A tyrosine on a loop between two helices is the most distinctive residue of this site on a bacterial DUF86 domain-containing protein. The helices beside it expose a mixture of aliphatic, polar and charged side chains.

Target sequence: MARRDYRHALDDMLAALDGIAQATAGQDFDAFCRNWLLKHGVERGIEIISEASRALPDSIKALRPEIPWHQVRAIGNILRHEYHGLSAQILWNVVVDELPRLRIAIEALQAQAGDLPSDPVDTI

Starting minibinder, 63 residues: PKPFDLALFSPEQKAAMYERFGPGPGTELMMDLVQNGPDLEELFGDDPEDQEILEVLEAVRNQ

Modelled complex:
């Protein structure tokens, strides 16, 4: 089960990471705070990343130990429960300081998954 | 709105957070949760993989 889902999880994570990177390119914190749609799109993108990371097996996460996987899970719990007191500055710092490192790690995992057998099981 | 204020944490609380999670914006996010967030059991209590985080955050909140 976990092996079947984890390639899709990597794809979902990369799509959301790319979307956030494209949307925030050339932006600064003031622009982020003024743009309601950008802020909520970033929050949703991070929630998607966090949920997808739950499908990664521990053995796959162990290949990238520099990633704080527990924190990746935690931010999704926060956003899913609509904790609206989350500091915009902390959220922005995650976008600029942490997501690029995560993206590099997910790309590396995706390349490694291309070398492993993938055997999706359809349930109809 | 509840502003996050790092200075409101005791040295013992800061040490516990930094020892477990290291410095950085991810750790500050969890410290914001400890200071201003809802019931931590609601956020983390349903998933066995979250129990380690839950235990650390509750220990810090209850100091």
């Amino acid at each position: 089960m976990a092996r079947r889902d984890y390639r899709h999880a990597l794809d979902d994570m990369l799509a959301a990471l790319d979307g956030i990177a494209q949307a925030t390119a050339g932006q600064d914190f003031d622009a982020f705070c003024r743009n309601w749609l950008l802020k909520h799109g970033v929050e949703r993108g991070i929630e998607i990343i966090s949920e997808a990371s739950r499908a990664l097996p521990d053995s796959i996460k162990a290949l990238r130990p520099e990633i704080p996987w527990h924190q990746v899970r935690a931010i999704g719990n926060i956003l899913r429960h609509e904790y609206h007191g989350l500091s915009a500055q902390i959220l922005w710092n995650v976008v600029v300081d942490e997501l690029p490192r995560l993206r590099i790690a997910i790309e590396a995992l995706q390349a490694q998954a291309g070398d492993l057998p993938s055997d999706p099981v359809d349930t109809i | 709105p509840k502003p996050f204020d790092l200075a409101l944490f005791s040295p013992e609380q800061k040490a516990a957070m930094y020892e477990r999670f290291g410095p950085g914006p991810g750790t500050e996010l969890m410290m914001d949760l400890v200071q201003n967030g809802p019931d931590l059991e609601e956020l983390f209590g349903d998933d066995p993989e979250d129990q380690e985080i839950l235990e650390v955050l509750e220990a810090v909140r209850n100091q």

All structures and outcomes below are computed predictions, and none has been checked by experiment. Each mutant is made from, and compared with, the best design so far, called the parent. Changes always refer to binder residues.

## Mutant 1: G26I+N36E

Both changes lie in helix 2 of the starting design, whose placement on the target is too uncertain to assign contacts. Predicted affinity is essentially unchanged, and the parent is kept. I26 rests against target Q71, I75 and V94, while E36 only grazes target Y83. These contacts bring no evident net benefit.

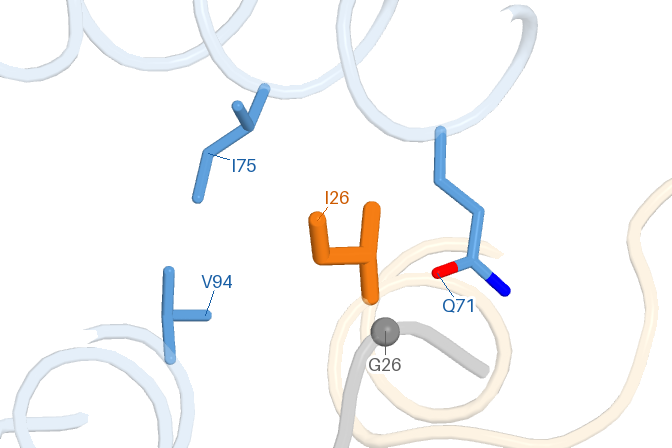
G26I beside target Q71, I75 and V94, with the old residue in gray, the new one in orange and target residues in blue. Each close-up shows one of several predicted models, with close polar atoms joined by dashes; some don't hold up in repeat predictions, and the text doesn't count them.

## Mutant 2: F21R+M30S

F21 in helix 1 becomes arginine and M30 in helix 2 becomes serine; neither has defined contacts in the parent. The mutant ranks worse. It also lacks a reliable binding mode, so contacts offer no explanation, although removing two hydrophobic side chains plausibly leaves less surface to bury.

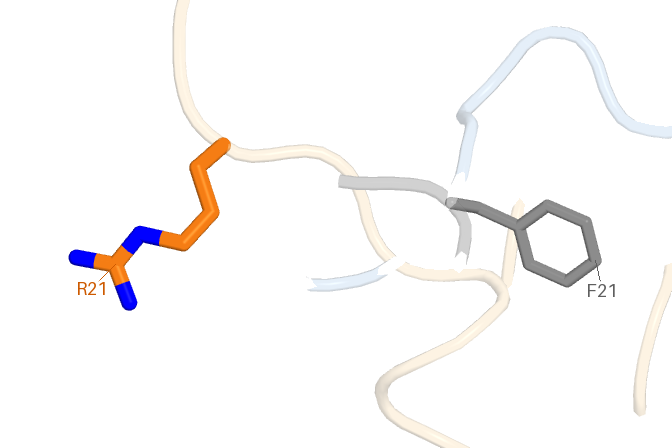
F21R, with the old binder laid onto the new pose and no target residue near enough to draw.

## Mutant 3: D32F

An aromatic ring replaces the helix 2 aspartate, whose partners are likewise unknown. The change is predicted to diminish binding. Docking remains uncertain, leaving the cause unresolved.

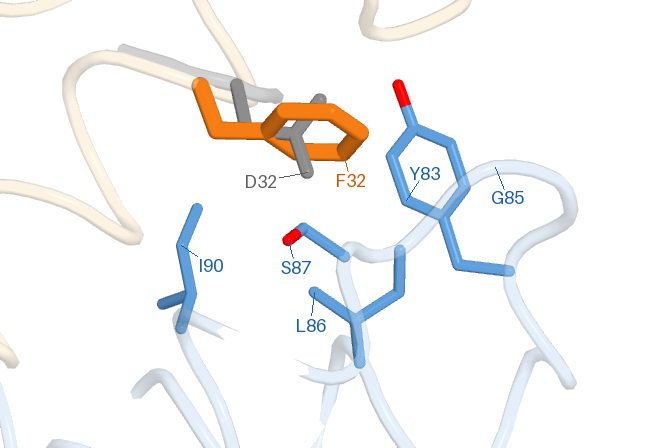
D32F with target Y83, G85, L86, S87 and I90.

## Mutant 4: D32L

The same aspartate, still without assigned contacts, becomes leucine. Predicted affinity decreases, and again no dependable pose emerges. Since aromatic and aliphatic replacements both fare poorly, position 32 may prefer a polar side chain.

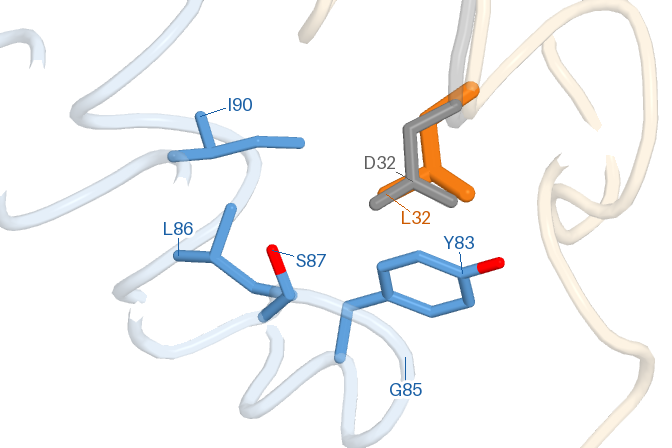
D32L with target Y83, G85, L86, S87 and I90.

## Mutant 5: R20M

Methionine replaces R20 in helix 1, which has no established target partner. Predicted affinity increases greatly, and this mutant becomes the parent. The binder now adopts a defined pose, with M20 against target H70. A flexible, uncharged side chain probably suits the histidine ring, and removing a positive charge may also help near target R73.

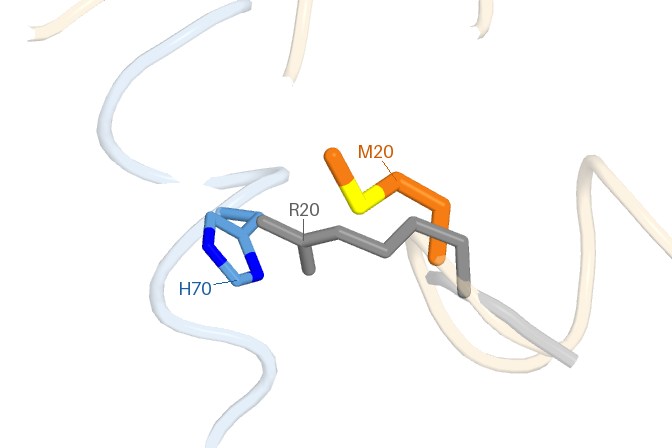
R20M beside target H70, with the old binder laid onto the new pose.

## Mutant 6: L33V+P38F

In the parent, L33 of helix 2 touches target I78, and P38 in the following loop touches target Y83. The pair of changes is predicted to boost binding, and both are carried forward. V33 reaches target I78 and Y83, F38 lies against that same tyrosine, and binder M30 gains a contact with target Q71. A closer hydrophobic fit around the tyrosine is a plausible reason, but neither change is isolated.

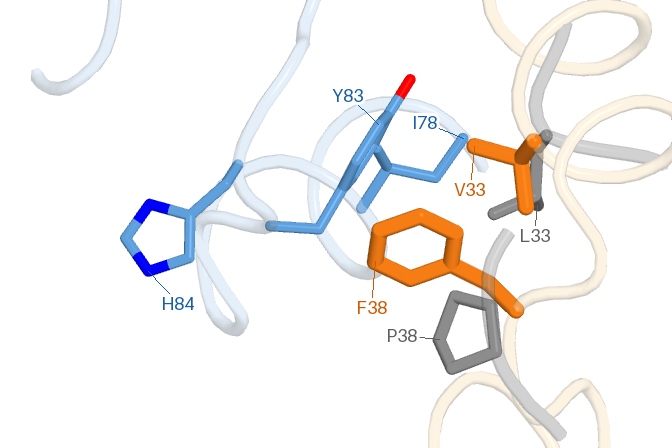
L33V+P38F with target I78, Y83 and H84.

## Mutant 7: E42N+L43H

These changes affect neighbors in helix 3. E42 touches target H81, while L43 sits against target I78 and H81 and hydrogen-bonds through its backbone to target N77. The mutant ranks worse. H43 preserves the leucine's contacts and also leans on target N77, but N42 scarcely reaches H81. Elsewhere, binder E49 gains target H70 and R73, and M30 loses target Q71. Placing a polar histidine against isoleucine may be costly, as may shortening residue 42.

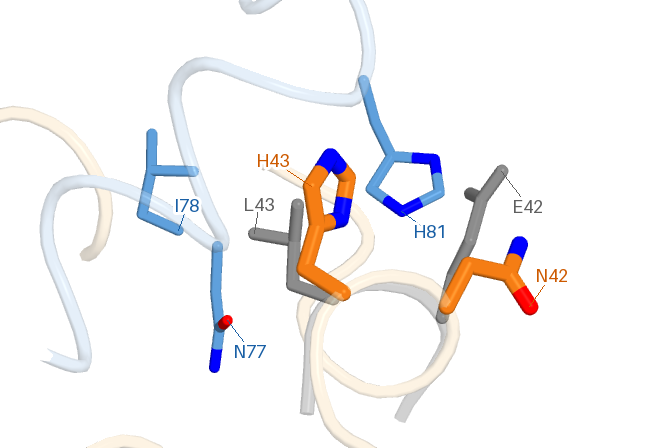
E42N+L43H with target N77, I78 and H81.

## Mutant 8: E28L+F38P

E28 in helix 2, which touches target I90, becomes leucine, and F38, on target Y83, reverts to proline. The ranking is about the same, so the parent stays. Both new residues keep those partners. Binder I53 gains target H70, while P1, M30 and E42 lose their contacts with target G85, Q71 and H81, respectively. The ring at position 38 appears dispensable, unless L28 compensates for its removal.

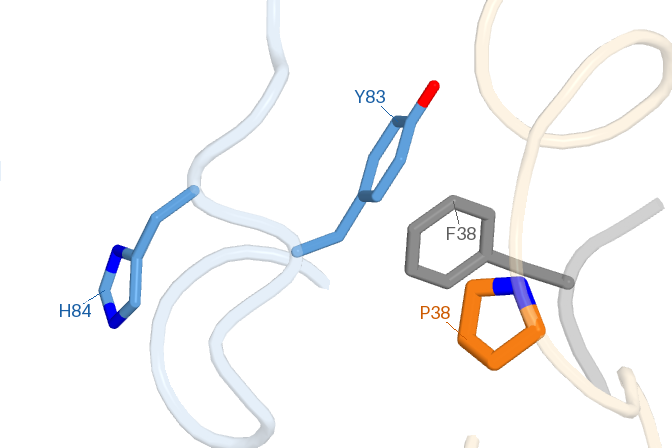
F38P with target Y83 and H84.

## Mutant 9: F4S

Serine replaces F4, which rests on target I90 from the binder's N-terminal loop. Predicted affinity decreases. S4 makes no persistent contact; binder M30 also loses target Q71, although I53 gains target H70. Serine is probably too small and polar to cover the isoleucine as the phenyl ring does.

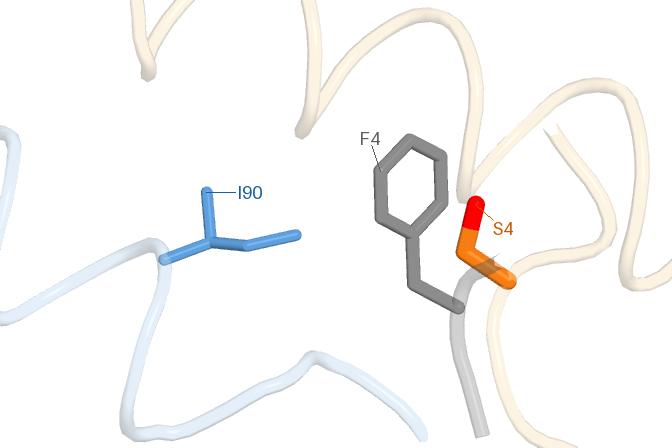
F4S beside target I90.

## Mutant 10: E42Y

The helix 3 glutamate lying against target H81 becomes tyrosine. Predicted binding holds steady, and the change is not retained. Y42 touches the same histidine, while binder P1 loses target G85. This contact seems not to require a negative charge or to profit from a ring.

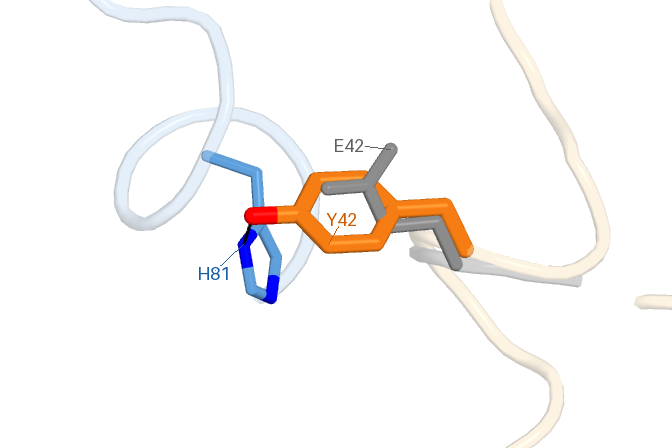
E42Y beside target H81.

## Mutant 11: E42F+L43Y

Aromatic residues replace E42, on target H81, and L43, which contacts target N77, I78 and H81. Together they are predicted to diminish binding. All those contacts persist and Y43 adds target Y83, so the contacts alone do not explain the result. Because position 42 tolerates tyrosine, suspicion falls on Y43, whose polar hydroxyl may be poorly accommodated.

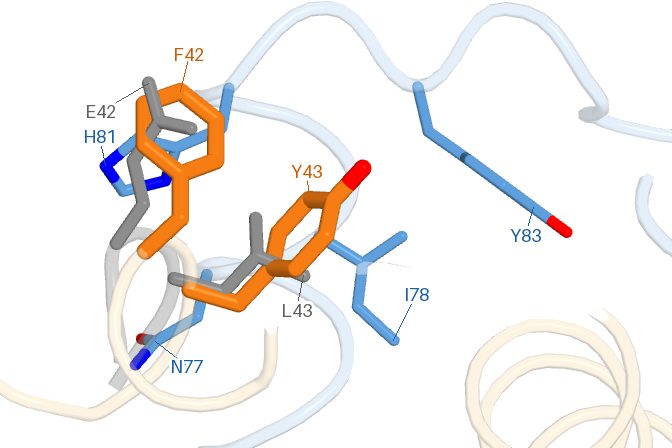
E42F+L43Y with target N77, I78, H81 and Y83.

## Mutant 12: G26T+E28W

Both changes enlarge residues early in helix 2, where the G26 backbone hydrogen-bonds to target E98 and E28 touches target I90. The mutant ranks far worse. Yet T26 keeps the backbone bond, adds another hydrogen bond to E98 and meets target Q71 and I75, while W28 stays on I90. Binder helix 4 also gains contacts with target H70 and R73. Nothing here accounts for the drop, though crowding or strain is possible. The tolerance of G26I in mutant 1, on a different parent, cautions against blaming size at position 26 alone.

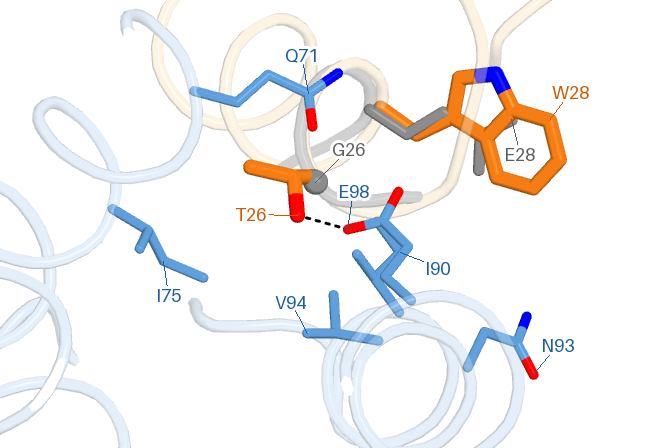
G26T+E28W with target Q71, I75, I90, N93, V94 and E98.

## Mutant 13: L43F+F44K

In helix 3 of the parent, L43 contacts target N77, I78 and H81, and F44 covers target A74 and N77. With both replaced, predicted affinity is little altered, and the parent stands. K44 has no lasting partner, but F43 now covers target A74, N77 and I78. Binder F38 extends to target I78 and H81, and E42 takes over the backbone bond to N77. This rearrangement may offset the losses, which include the hydrogen bond from binder D50 to target N77 and the contact of M30 with target Q71.

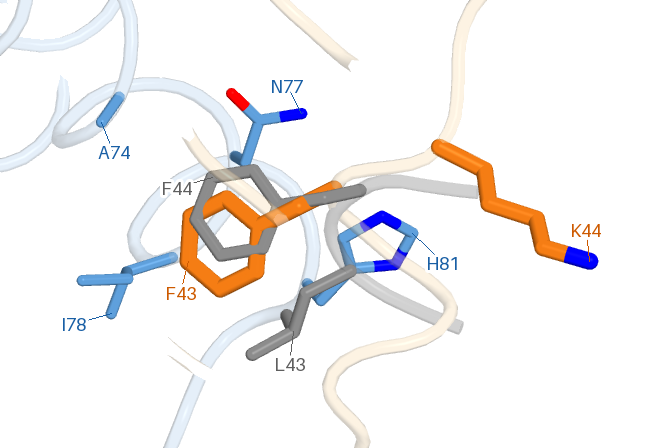
L43F+F44K with target A74, N77, I78 and H81.

## Mutant 14: T27L+F44H

Leucine replaces T27 in helix 2, a hydrogen-bond partner of target Q71, and histidine replaces F44, on target A74 and N77. Predicted affinity decreases sharply. L27 merely brushes Q71, H44 holds no stable contact, and the backbone bond from binder G26 to target E98 disappears. New contacts from binder P3 and F38 evidently do not compensate. The likely cost is lost hydrogen bonding together with lost packing on target A74, in unknown proportions.

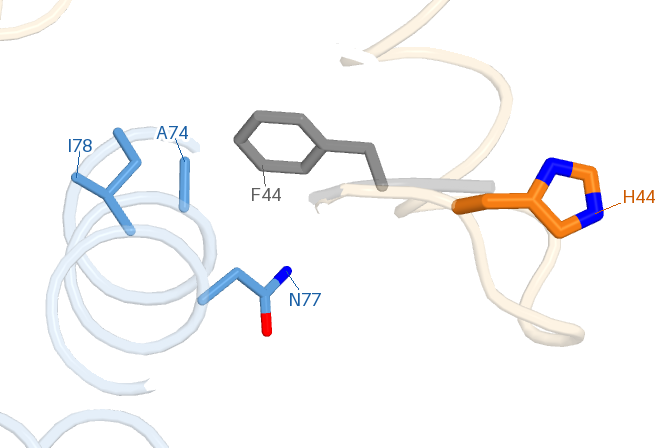
F44H with target A74, N77 and I78.

## Mutant 15: M30I+D32Q

Both changes are in helix 2, where M30 touches target Q71, A74 and I78, and D32 touches target I90. The mutant ranks better and becomes the parent. I30 keeps the methionine's partners. Q32 hydrogen-bonds to the backbone of target G85 and S87 and lies against L86 and S87, while binder I53 gains target H70. Glutamine is longer than aspartate and can donate as well as accept hydrogen bonds, which probably suits this exposed loop. That agrees with mutants 3 and 4, although I30 may share the credit.

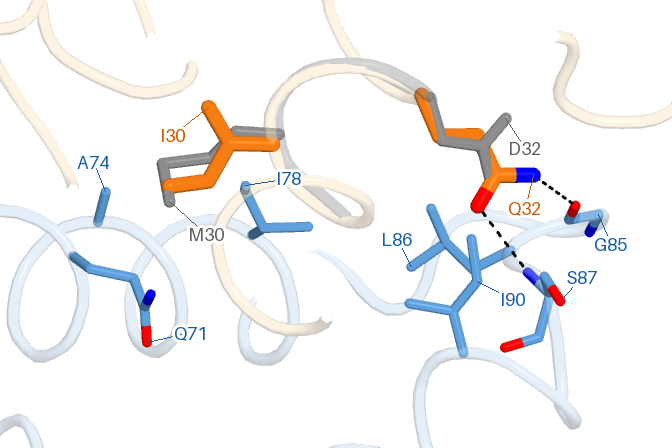
M30I+D32Q with target Q71, A74, I78, G85, L86, S87 and I90.

## Mutant 16: M20S+E28I

Serine replaces M20, on target H70, and isoleucine replaces E28, on target I90. The combination is predicted to diminish binding. I28 retains its partner, but S20 hardly reaches H70. Binder I53 loses that histidine too, and P1 loses target G85. Uncovering H70 is the likelier cause, consistent with the effect of R20M alone.

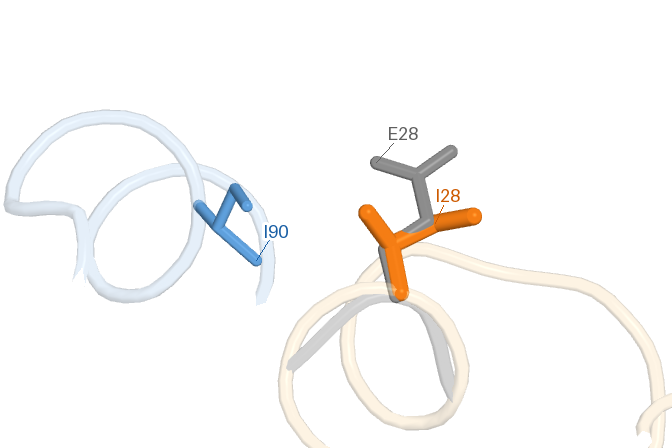
E28I beside target I90.

## The best design and what the target favors

Mutant 15 is the best overall. It carries R20M+M30I+D32Q+L33V+P38F, ranks far better than the start and has a confidently predicted interface.

Final sequence: PKPFDLALFSPEQKAAMYEMFGPGPGTELIMQVVQNGFDLEELFGDDPEDQEILEVLEAVRNQ

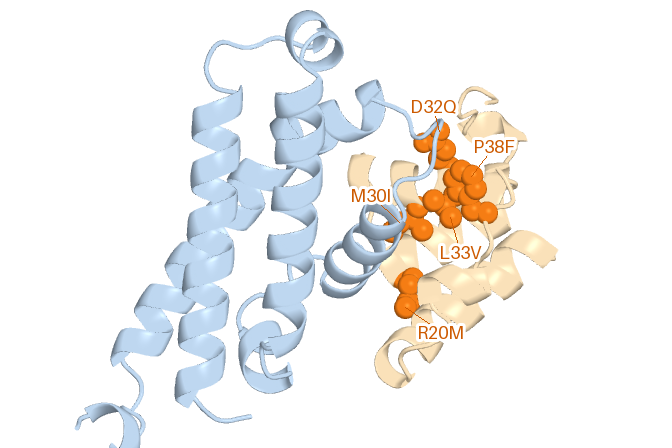
The final complex, with the target in pale blue, the binder in pale orange and side chains that differ from the start as orange spheres.

The predictions favor broad hydrophobic coverage of the two target helices and their connecting loop. Binder M20, F21 and I53 surround target H70, with methionine at position 20 the best-supported single choice. Binder I30, V33, L43 and F44 cover the patch around target A74 and I78, F4 and L29 meet target I90, and F38 and L43 touch target Y83.

Polar contacts frame this core in the model. Binder Q32 bonds to the target loop backbone, T27 to target Q71, and the G26 backbone to target E98. Binder D47 and D50 form salt bridges with target R54 and R73, and E49 with R73, although no mutant varies these acids.

Binder positions 38 and 42 appear more permissive. The predictions argue against small polar residues at 4 and 20, arginine at 20 and hydrophobic residues at 32. On the weaker evidence of paired changes, they also disfavor polar rings at 43, loss of the hydrogen bond at 27, and enlarging 26 and 28 together.